# Designing a minibinder against ooc1

The surface that the binder covered on ooc1, a cellulose signaling related protein from sordariomyceta, was built mainly from helices and neighbouring loops. It offered nonpolar side chains for packing, along with polar side chains and exposed backbone for hydrogen bonding.

Target sequence: MTFQHILVSLAALLAFSPTTQGYTTPCIYQEYKCGYALVTDNVYNNTELTDAVNKTTIIPPLSPIQLLQVLYRCEDVNGTLAGNSFCIAGCISMNGTEDDQCAL

Starting binder, 90 residues: GEEEEEEKEMLRLIRRLKEIVEEHRDSLSEEERRKMDEMFDKLFEDPSEIFRRYFSVENFEQILDYVKNDPEKQRRLINILLENYDEILQ

Computed backbone of the complex, before any changes:
């Protein structure tokens, strides 16, 4: 089995692979992504989102549910997050084709 | 007036979330089902408090739309709600 066959089937294998579903998939370095998309696409948890927001003084204290509406930046190739801004009007997901952003 | 229309929208969105949870009910433990039932009782009793504390109506709808028609994403959202059950009930 060549590496290419695994990559071509990526979406299908990730959809039902226990290994992929049970582990965090790192975000892409330098991308901006909504908290709810990080949870549901990449399997980040509350601790990882909380740690990302606590790195900065720009975002006020938030409840765990509000972390879903934070816009995060992916800070390194290992998928480390940093909170960028809390989106009062909501965080808009662009489905991975471009950076997410806060609604105005 | 405008406050009644916003509350109707809050209730509609809470019903959408409940429908999602009901589709996953068979995969929830008995304790998880109980927590969800209590959570929805609270949400329907005082919808404006949850939206005042956490989200605009638009934010809530954005999250529901994001997980629409994707059972794996829906389950991950349900897991977040269960992790924060105690806070939501306060």
């Amino acid at each position: 089995m060549t590496f290419q066959h695994i990559l071509v089937s990526l979406a299908a294998l990730l959809a039902f692979s226990p290994t992929t579903q049970g582990y965090t998939t790192p975000c892409i370095y330098q991308e901006y992504k909504c908290g709810y998309a990080l949870v549901t696409d990449n399997v980040y948890n509350n601790t990882e989102l909380t740690d990302a927001v606590n790195k900065t003084t720009i975002i006020p204290p938030l409840s765990p549910i509000q972390l879903l509406q934070v816009l995060y930046r992916c800070e390194d190739v290992n998928g480390t997050l940093a909170g960028n801004s809390f989106c009062i009007a909501g965080c808009i997901s662009m489905n991975g084709t471009e950076d997410d952003q806060c609604a105005l | 007036g405008e406050e009644e229309e916003e509350e109707k929208e809050m209730l509609r969105l809470i019903r959408r979330l409940k429908e999602i949870v009901e589709e996953h009910r068979d995969s929830l433990s008995e304790e998880e089902r109980r927590k969800m039932d209590e959570m929805f009782d609270k949400l329907f009793e005082d919808p404006s408090e949850i939206f005042r504390r956490y989200f605009s109506v638009e934010n809530f709808e954005q999250i529901l739309d994001y997980v629409k028609n994707d059972p794996e994403k829906q389950r991950r959202l349900i897991n977040i709600l269960l992790e924060n059950y105690d806070e939501i009930l306060q």

Binder helix 4 lay against target Tyr36, Leu68 and the loop around Gly90. Helix 5 ran from target Asp41 to Pro64, while helix 3 and the following loop covered target Ile65. All structures and outcomes here were computed predictions, not measurements.

Each step made replacements in the template, the best design so far, and was compared with it. Below, residues belong to the binder unless marked as the target's.

## Step 1: F55M+S56M+K73T

F55M+S56M+K73T made predicted binding far weaker. Phe55 had packed on target Ile65, and Lys73 had formed a salt bridge with target Asp41. Losing the ring or the charge may have mattered, but the variant could not be placed reliably, so its contacts were unknown.

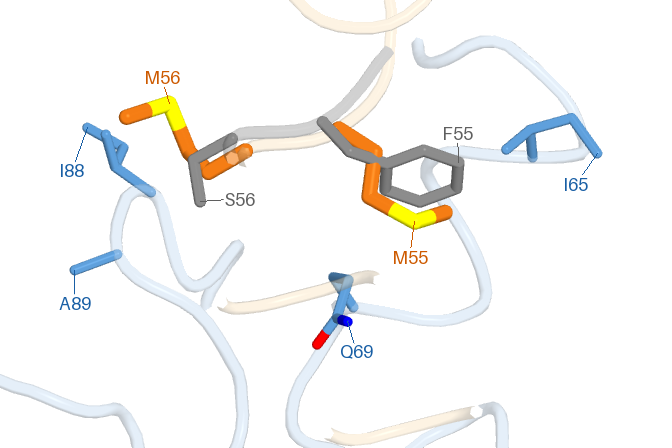
F55M and S56M near target Ile65 and Ala89, with old side chains gray, new ones orange and target residues blue. In every panel, a dashed line is a polar contact in that particular model; the description keeps to bonds found in a majority of the models.

## Step 2: N59Q

When N59Q was introduced, the predicted verdict was a large improvement. In helix 4, Asn59 had hydrogen-bonded to the backbone of target Gly90. Gln59 instead bonded to the backbone of target Cys87 and Ile88, while its own backbone bonded to target Gln69. The extra methylene probably let the amide reach better partners. This variant became the template.

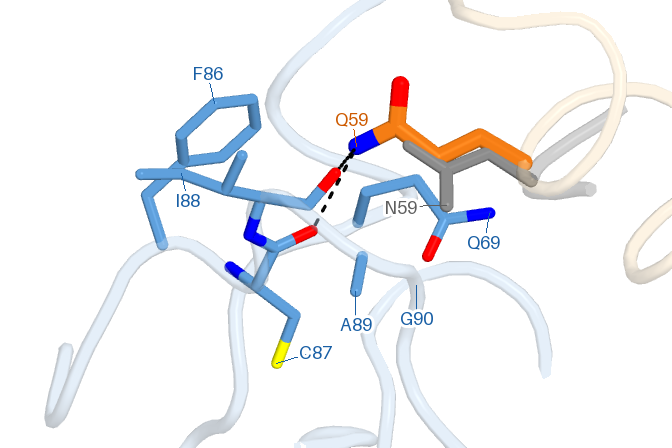
N59Q beside target Gln69, Cys87, Ile88 and Gly90.

## Step 3: E19R+H24N

Due to E19R+H24N, the modelled interaction was reinforced. Neither helix 1 position made a lasting target contact before or after, so the contacts did not explain the gain. Both replacements were carried forward.

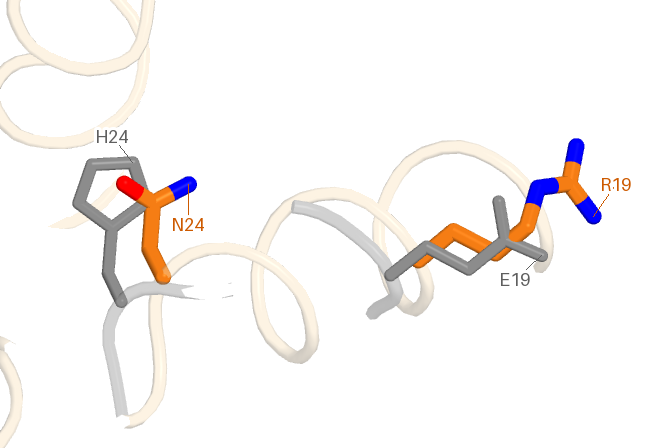
E19R and H24N, with no target residue close enough to draw.

## Step 4: R76G+E87P

With R76G+E87P, the predicted association seemed to deteriorate sharply. Arg76 had bonded to the backbone of target Thr40 and packed on target Val43, and Gly76 did neither. Pro87 lost the faint contacts of Glu87. Glycine and proline both tend to destabilize helices, so helix 5 itself may also have suffered.

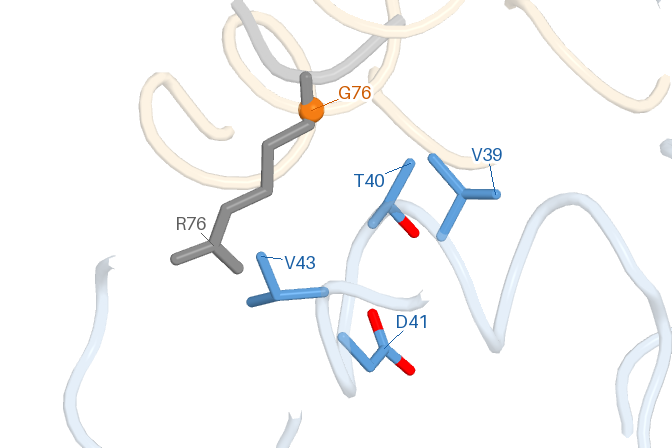
R76G near target Val39, Thr40 and Val43.

## Step 5: I80W+I88H

I80W+I88H made computed binding weaker. In helix 5, Ile80 had packed on target Val39, and Trp80 reached further, to target residues including Asn46, Pro64 and Leu68. However, Tyr54, Asn84 and position 88 lost contact with target Ile65. The bulky ring may have gained its contacts at its neighbours' expense.

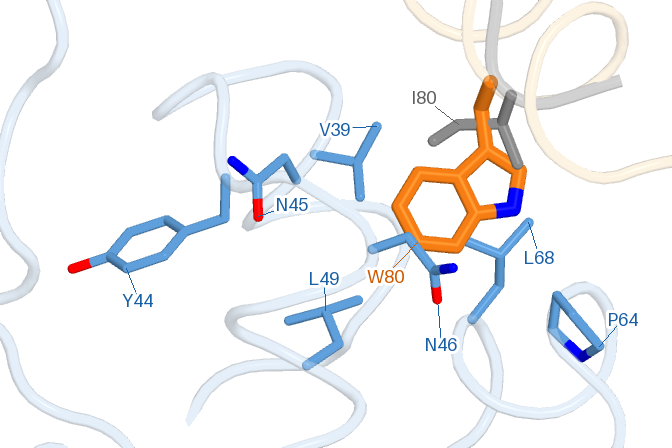
I80W among target Val39, Asn46, Pro64 and Leu68.

## Step 6: E58D+Y66K+E87K

Once E58D+Y66K+E87K was introduced, the prediction was severe impairment. Tyr66 in helix 4 had packed on target Tyr36 and Ala37 and hydrogen-bonded to target Asp41. Lys66 kept those partners and formed a salt bridge, but a flexible chain may have been a poor substitute for a ring. Asp58 stayed peripheral and Lys87 packed on target Pro64, leaving no clear culprit.

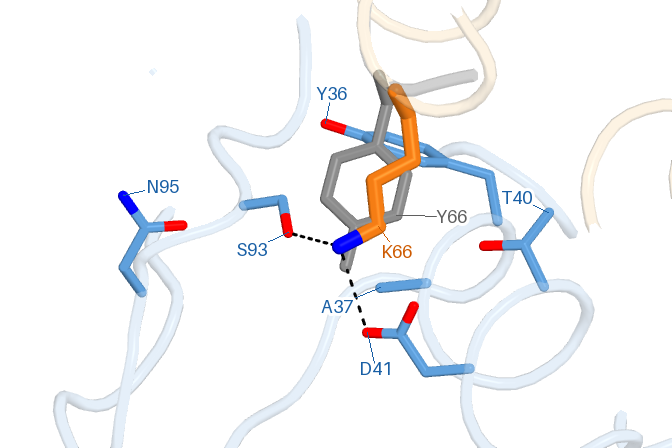
Y66K beside target Tyr36, Ala37, Asp41 and Ser93.

## Step 7: Y54W+Q59N+Q62R

Due to Y54W+Q59N+Q62R, the predicted interaction was undermined. Asn59 gave up the bonds to target Cys87 and Ile88, consistent with length mattering there. Trp54 also lost contact with target Ser63 and Gln66, and Arg62 bonded to the backbone of target Ala89 in place of Cys91, so the cause could have been shared.

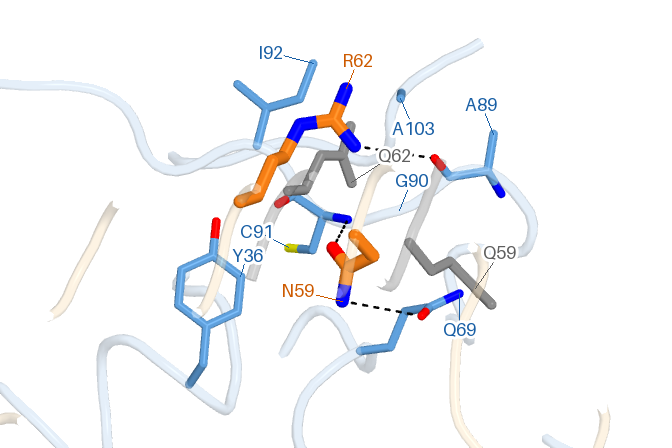
Q59N and Q62R near target Gln69, Ala89 and Cys91.

## Step 8: D65K+Y66K+R76E

With D65K+Y66K+R76E, the modelled association seemed to deteriorate greatly, and no dependable complex emerged. Asp65 had made no steady contact, whereas Tyr66 and Arg76 had held target Asp41 and Thr40, respectively. Beyond disturbing those contacts, the changes may have set Glu76 unfavorably near that acidic target side chain.

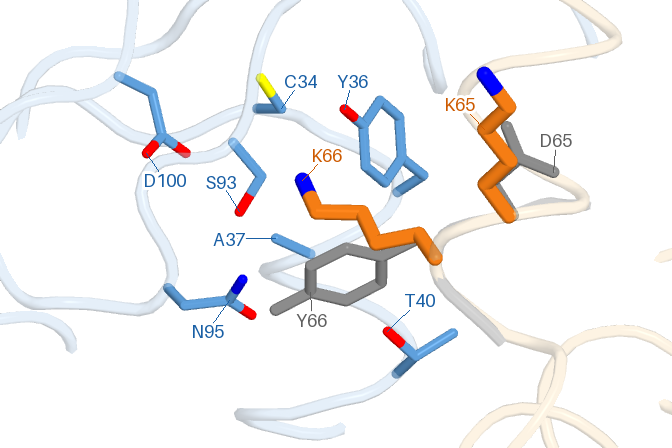
Y66K and D65K overlaid on the template's pose, near target Tyr36, Ala37 and Ser93.

## Step 9: S56M+Q59L+L77T

S56M+Q59L+L77T made predicted binding much weaker, leaving the binder's position uncertain. Ser56 and Leu77 had only grazed the target. Leucine could not supply the side-chain hydrogen bonds of Gln59, a plausible cause that was not tested alone.

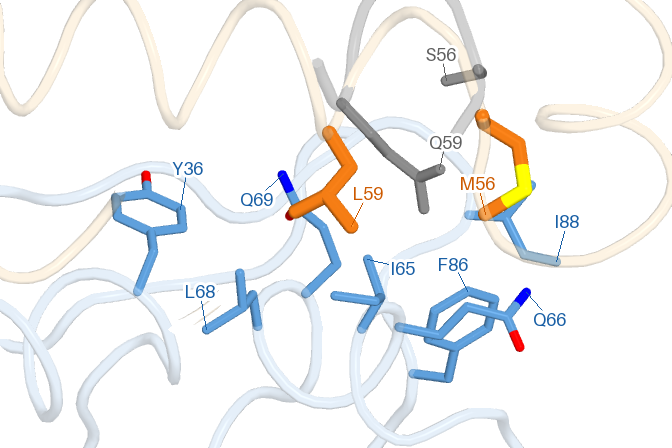
Q59L and S56M overlaid on the template's pose, near target Gln69, Phe86 and Ile88.

## Step 10: R53Q+Q62I+I80L

When R53Q+Q62I+I80L was introduced, the predicted verdict was essentially no change. Ile62 traded a backbone bond with target Cys91 for packing on target Tyr36, Leu80 added target Leu68, and Gln53 remained marginal. Val67 lost its packing on target Thr40. Gains and losses may have cancelled, and the template was retained.

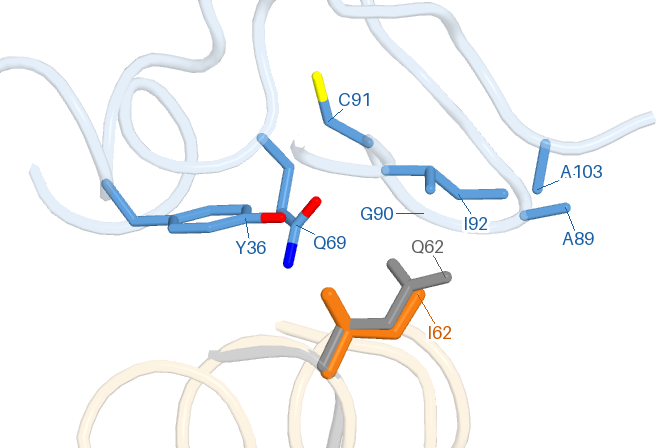
Q62I beside target Tyr36, Gly90 and Cys91.

## Step 11: Q62P

Due to Q62P, the computed interaction was weakened. Gln62 had packed on target Gly90 and bonded to the backbone of target Cys91, whereas Pro62 only brushed the surface. Ile63 also lost its packing on target Gln69. The missing contacts, or proline's strain on helix 4, could have accounted for the cost.

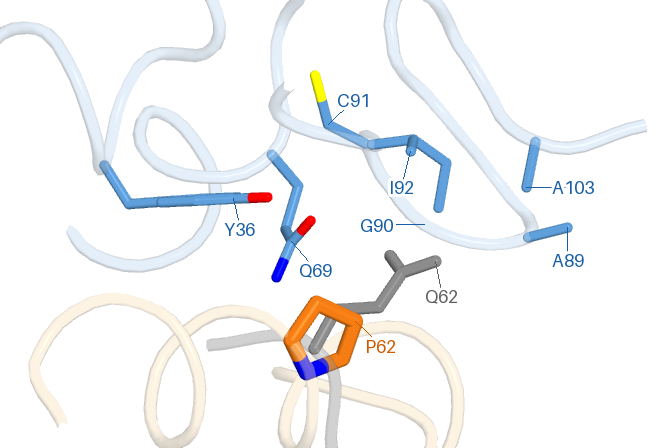
Q62P near target Tyr36, Gln69, Gly90 and Cys91.

## Step 12: K73G+R76L+I88Y

With K73G+R76L+I88Y, the predicted association seemed to deteriorate badly, and no trustworthy bound arrangement was found. Gly73 could not form the salt bridge to target Asp41, nor could the Leu76 side chain hydrogen-bond to target Thr40. Helix 5 had probably lost its polar anchoring, though the part played by Tyr88 was unknown.

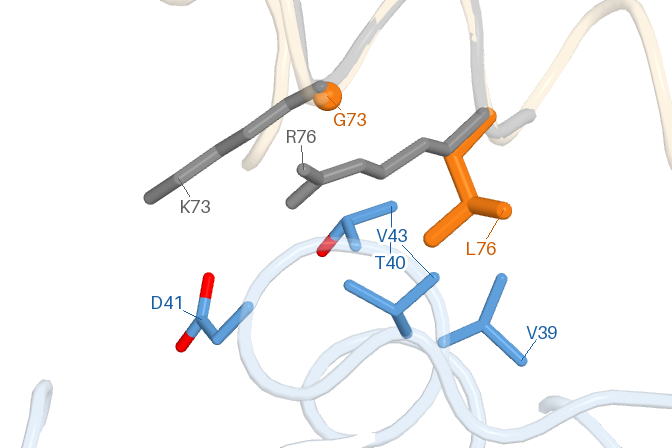
R76L and K73G overlaid on the template's pose, near target Thr40 and Asp41.

## Step 13: Y54F+Y66K+K73I

Y54F+Y66K+K73I made expected binding far weaker, with no reliable placement of the binder. Both partners of target Asp41, Tyr66 and Lys73, were replaced together. That was a plausible cause, although Phe54 also lacked the hydroxyl of a residue that had packed on target Ser63 and Ile65.

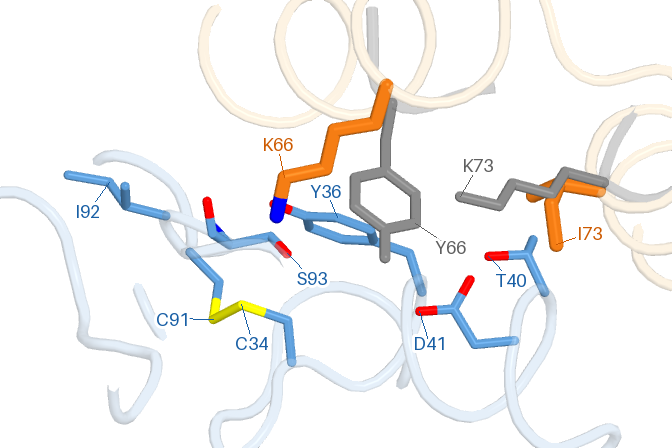
Y66K and K73I overlaid on the template's pose, near target Tyr36, Thr40 and Asp41.

## Step 14: R53Y+E87W

Once R53Y+E87W was introduced, the computed verdict was a large impairment. Position 53 still scarcely reached target Gln66. Trp87 packed on target Ser63, Pro64 and Ile65, a patch that Glu87 had only skirted, while Tyr54 lost its packing on target Ile65. The new ring may have competed with Tyr54, but the contacts did not clearly explain so large a drop.

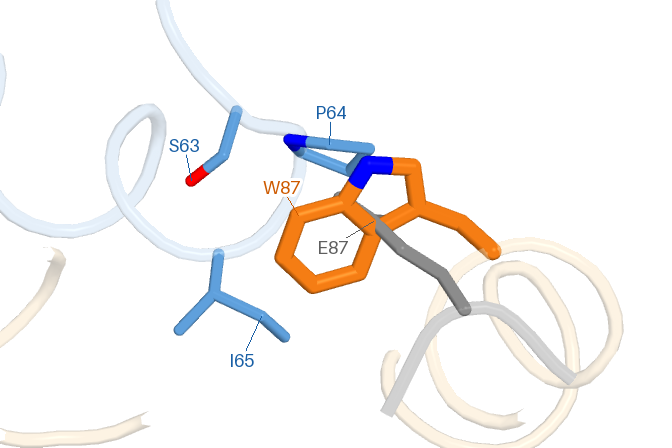
E87W beside target Ser63, Pro64 and Ile65.

## Step 15: Q62P+R76N+I80H

Due to Q62P+R76N+I80H, the predicted interaction was reinforced. Asn76 kept the backbone bond to target Thr40 with a shorter side chain, His80 packed on target Leu68 as well as Val39, and Glu83 gained packing and a backbone bond at target Asn46.

Pro62 again lost the bond to target Cys91. Since it had been unfavorable alone, the gain probably came from one or both helix 5 replacements. All three entered the template.

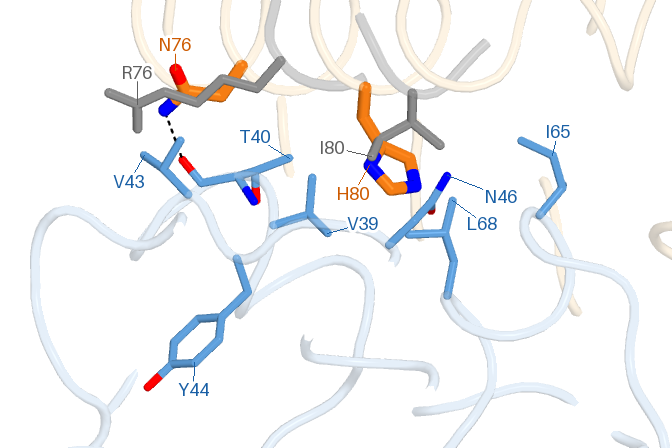
R76N and I80H near target Val39, Thr40, Asn46 and Leu68.

## Step 16: F60I

With F60I, the modelled association seemed to deteriorate. Both side chains at this helix 4 position made only glancing contact with target Gln69. Elsewhere, Tyr54 lost target Ile65 and Glu83 lost target Asn46, although His80 gained contacts. Phe60 may therefore have supported the interface indirectly, by positioning the binder's helices.

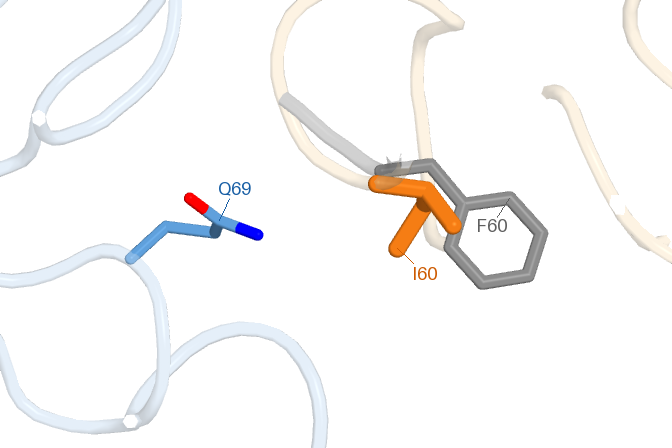
F60I near target Gln69, with the old binder laid onto the new pose.

## Step 17: N84Y+I88V

N84Y+I88V made predicted binding far weaker. Late in helix 5, Tyr84 kept the hydrogen bond to target Asn46 and added one to the backbone of target Pro64. The shorter Val88 lost the packing of Ile88 on target Ile65. That loss or tyrosine's bulk may have outweighed the new contacts.

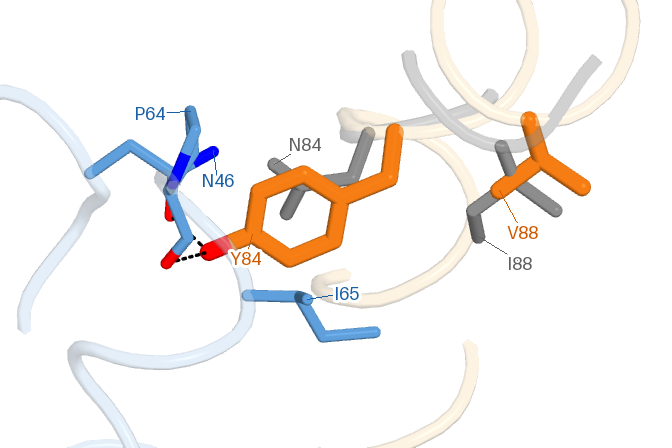
N84Y and I88V beside target Asn46, Pro64 and Ile65.

## Step 18: P62E+H80L

When P62E+H80L was introduced, the predicted verdict was impairment. Glu62 gained hydrogen bonds to target Tyr36 and Cys91, and Leu80 kept the packing partners of His80. However, Gln59 lost its packing on target Ile88 and Gly90, which suggested a poorer fit against that loop.

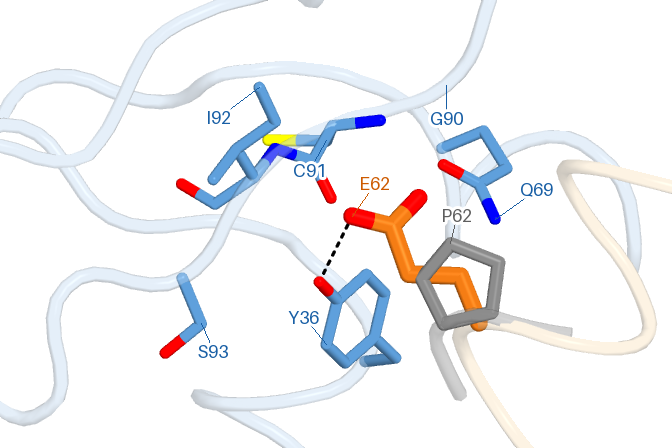
P62E near target Tyr36, Gly90 and Cys91.

## The resulting design

The best design came from step 15 and carried E19R+H24N+N59Q+Q62P+R76N+I80H. It was predicted to bind far better than the starting binder, with a confidently modelled interface.

Final sequence: GEEEEEEKEMLRLIRRLKRIVEENRDSLSEEERRKMDEMFDKLFEDPSEIFRRYFSVEQFEPILDYVKNDPEKQRNLINHLLENYDEILQ

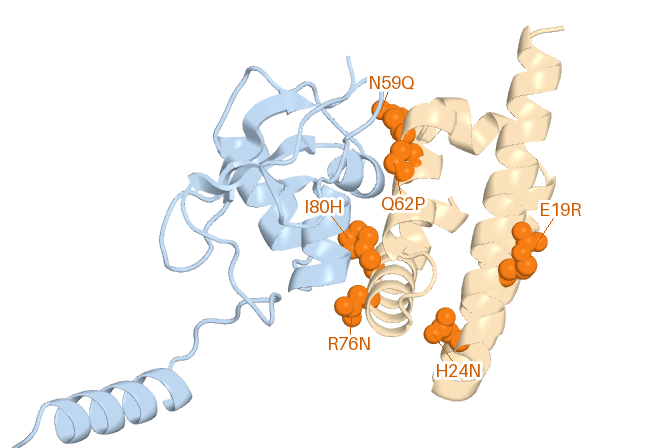
The whole final complex, with the target pale blue, the binder pale orange and side chains that differ from the start as orange spheres.

## What this target wanted from a binder

The predictions most clearly favored glutamine at position 59, an amide long enough to reach the backbone of target Cys87 and Ile88. Combined replacements also supported aromatic Tyr66 and positive Lys73 around target Asp41, and a hydrogen-bond donor such as Asn76 for the backbone of target Thr40. In the best model, medium-sized His80 covered target Val39 and Leu68, and polar Glu83 and Asn84 met target Asn46. Tyr54, Phe55 and Ile88 supplied nonpolar packing on target Ile65, and phenylalanine was preferred to isoleucine at position 60.

The predictions disfavored variants that stripped away the polar anchors, put lysine at 66, placed glycine or proline in helix 5, or brought large aromatic rings to positions 80, 84 or 87. These warnings came from combined replacements, so individual blame remained uncertain. Extra contacts at one position often failed to improve predicted binding when established packing was lost elsewhere, particularly on target Ile65.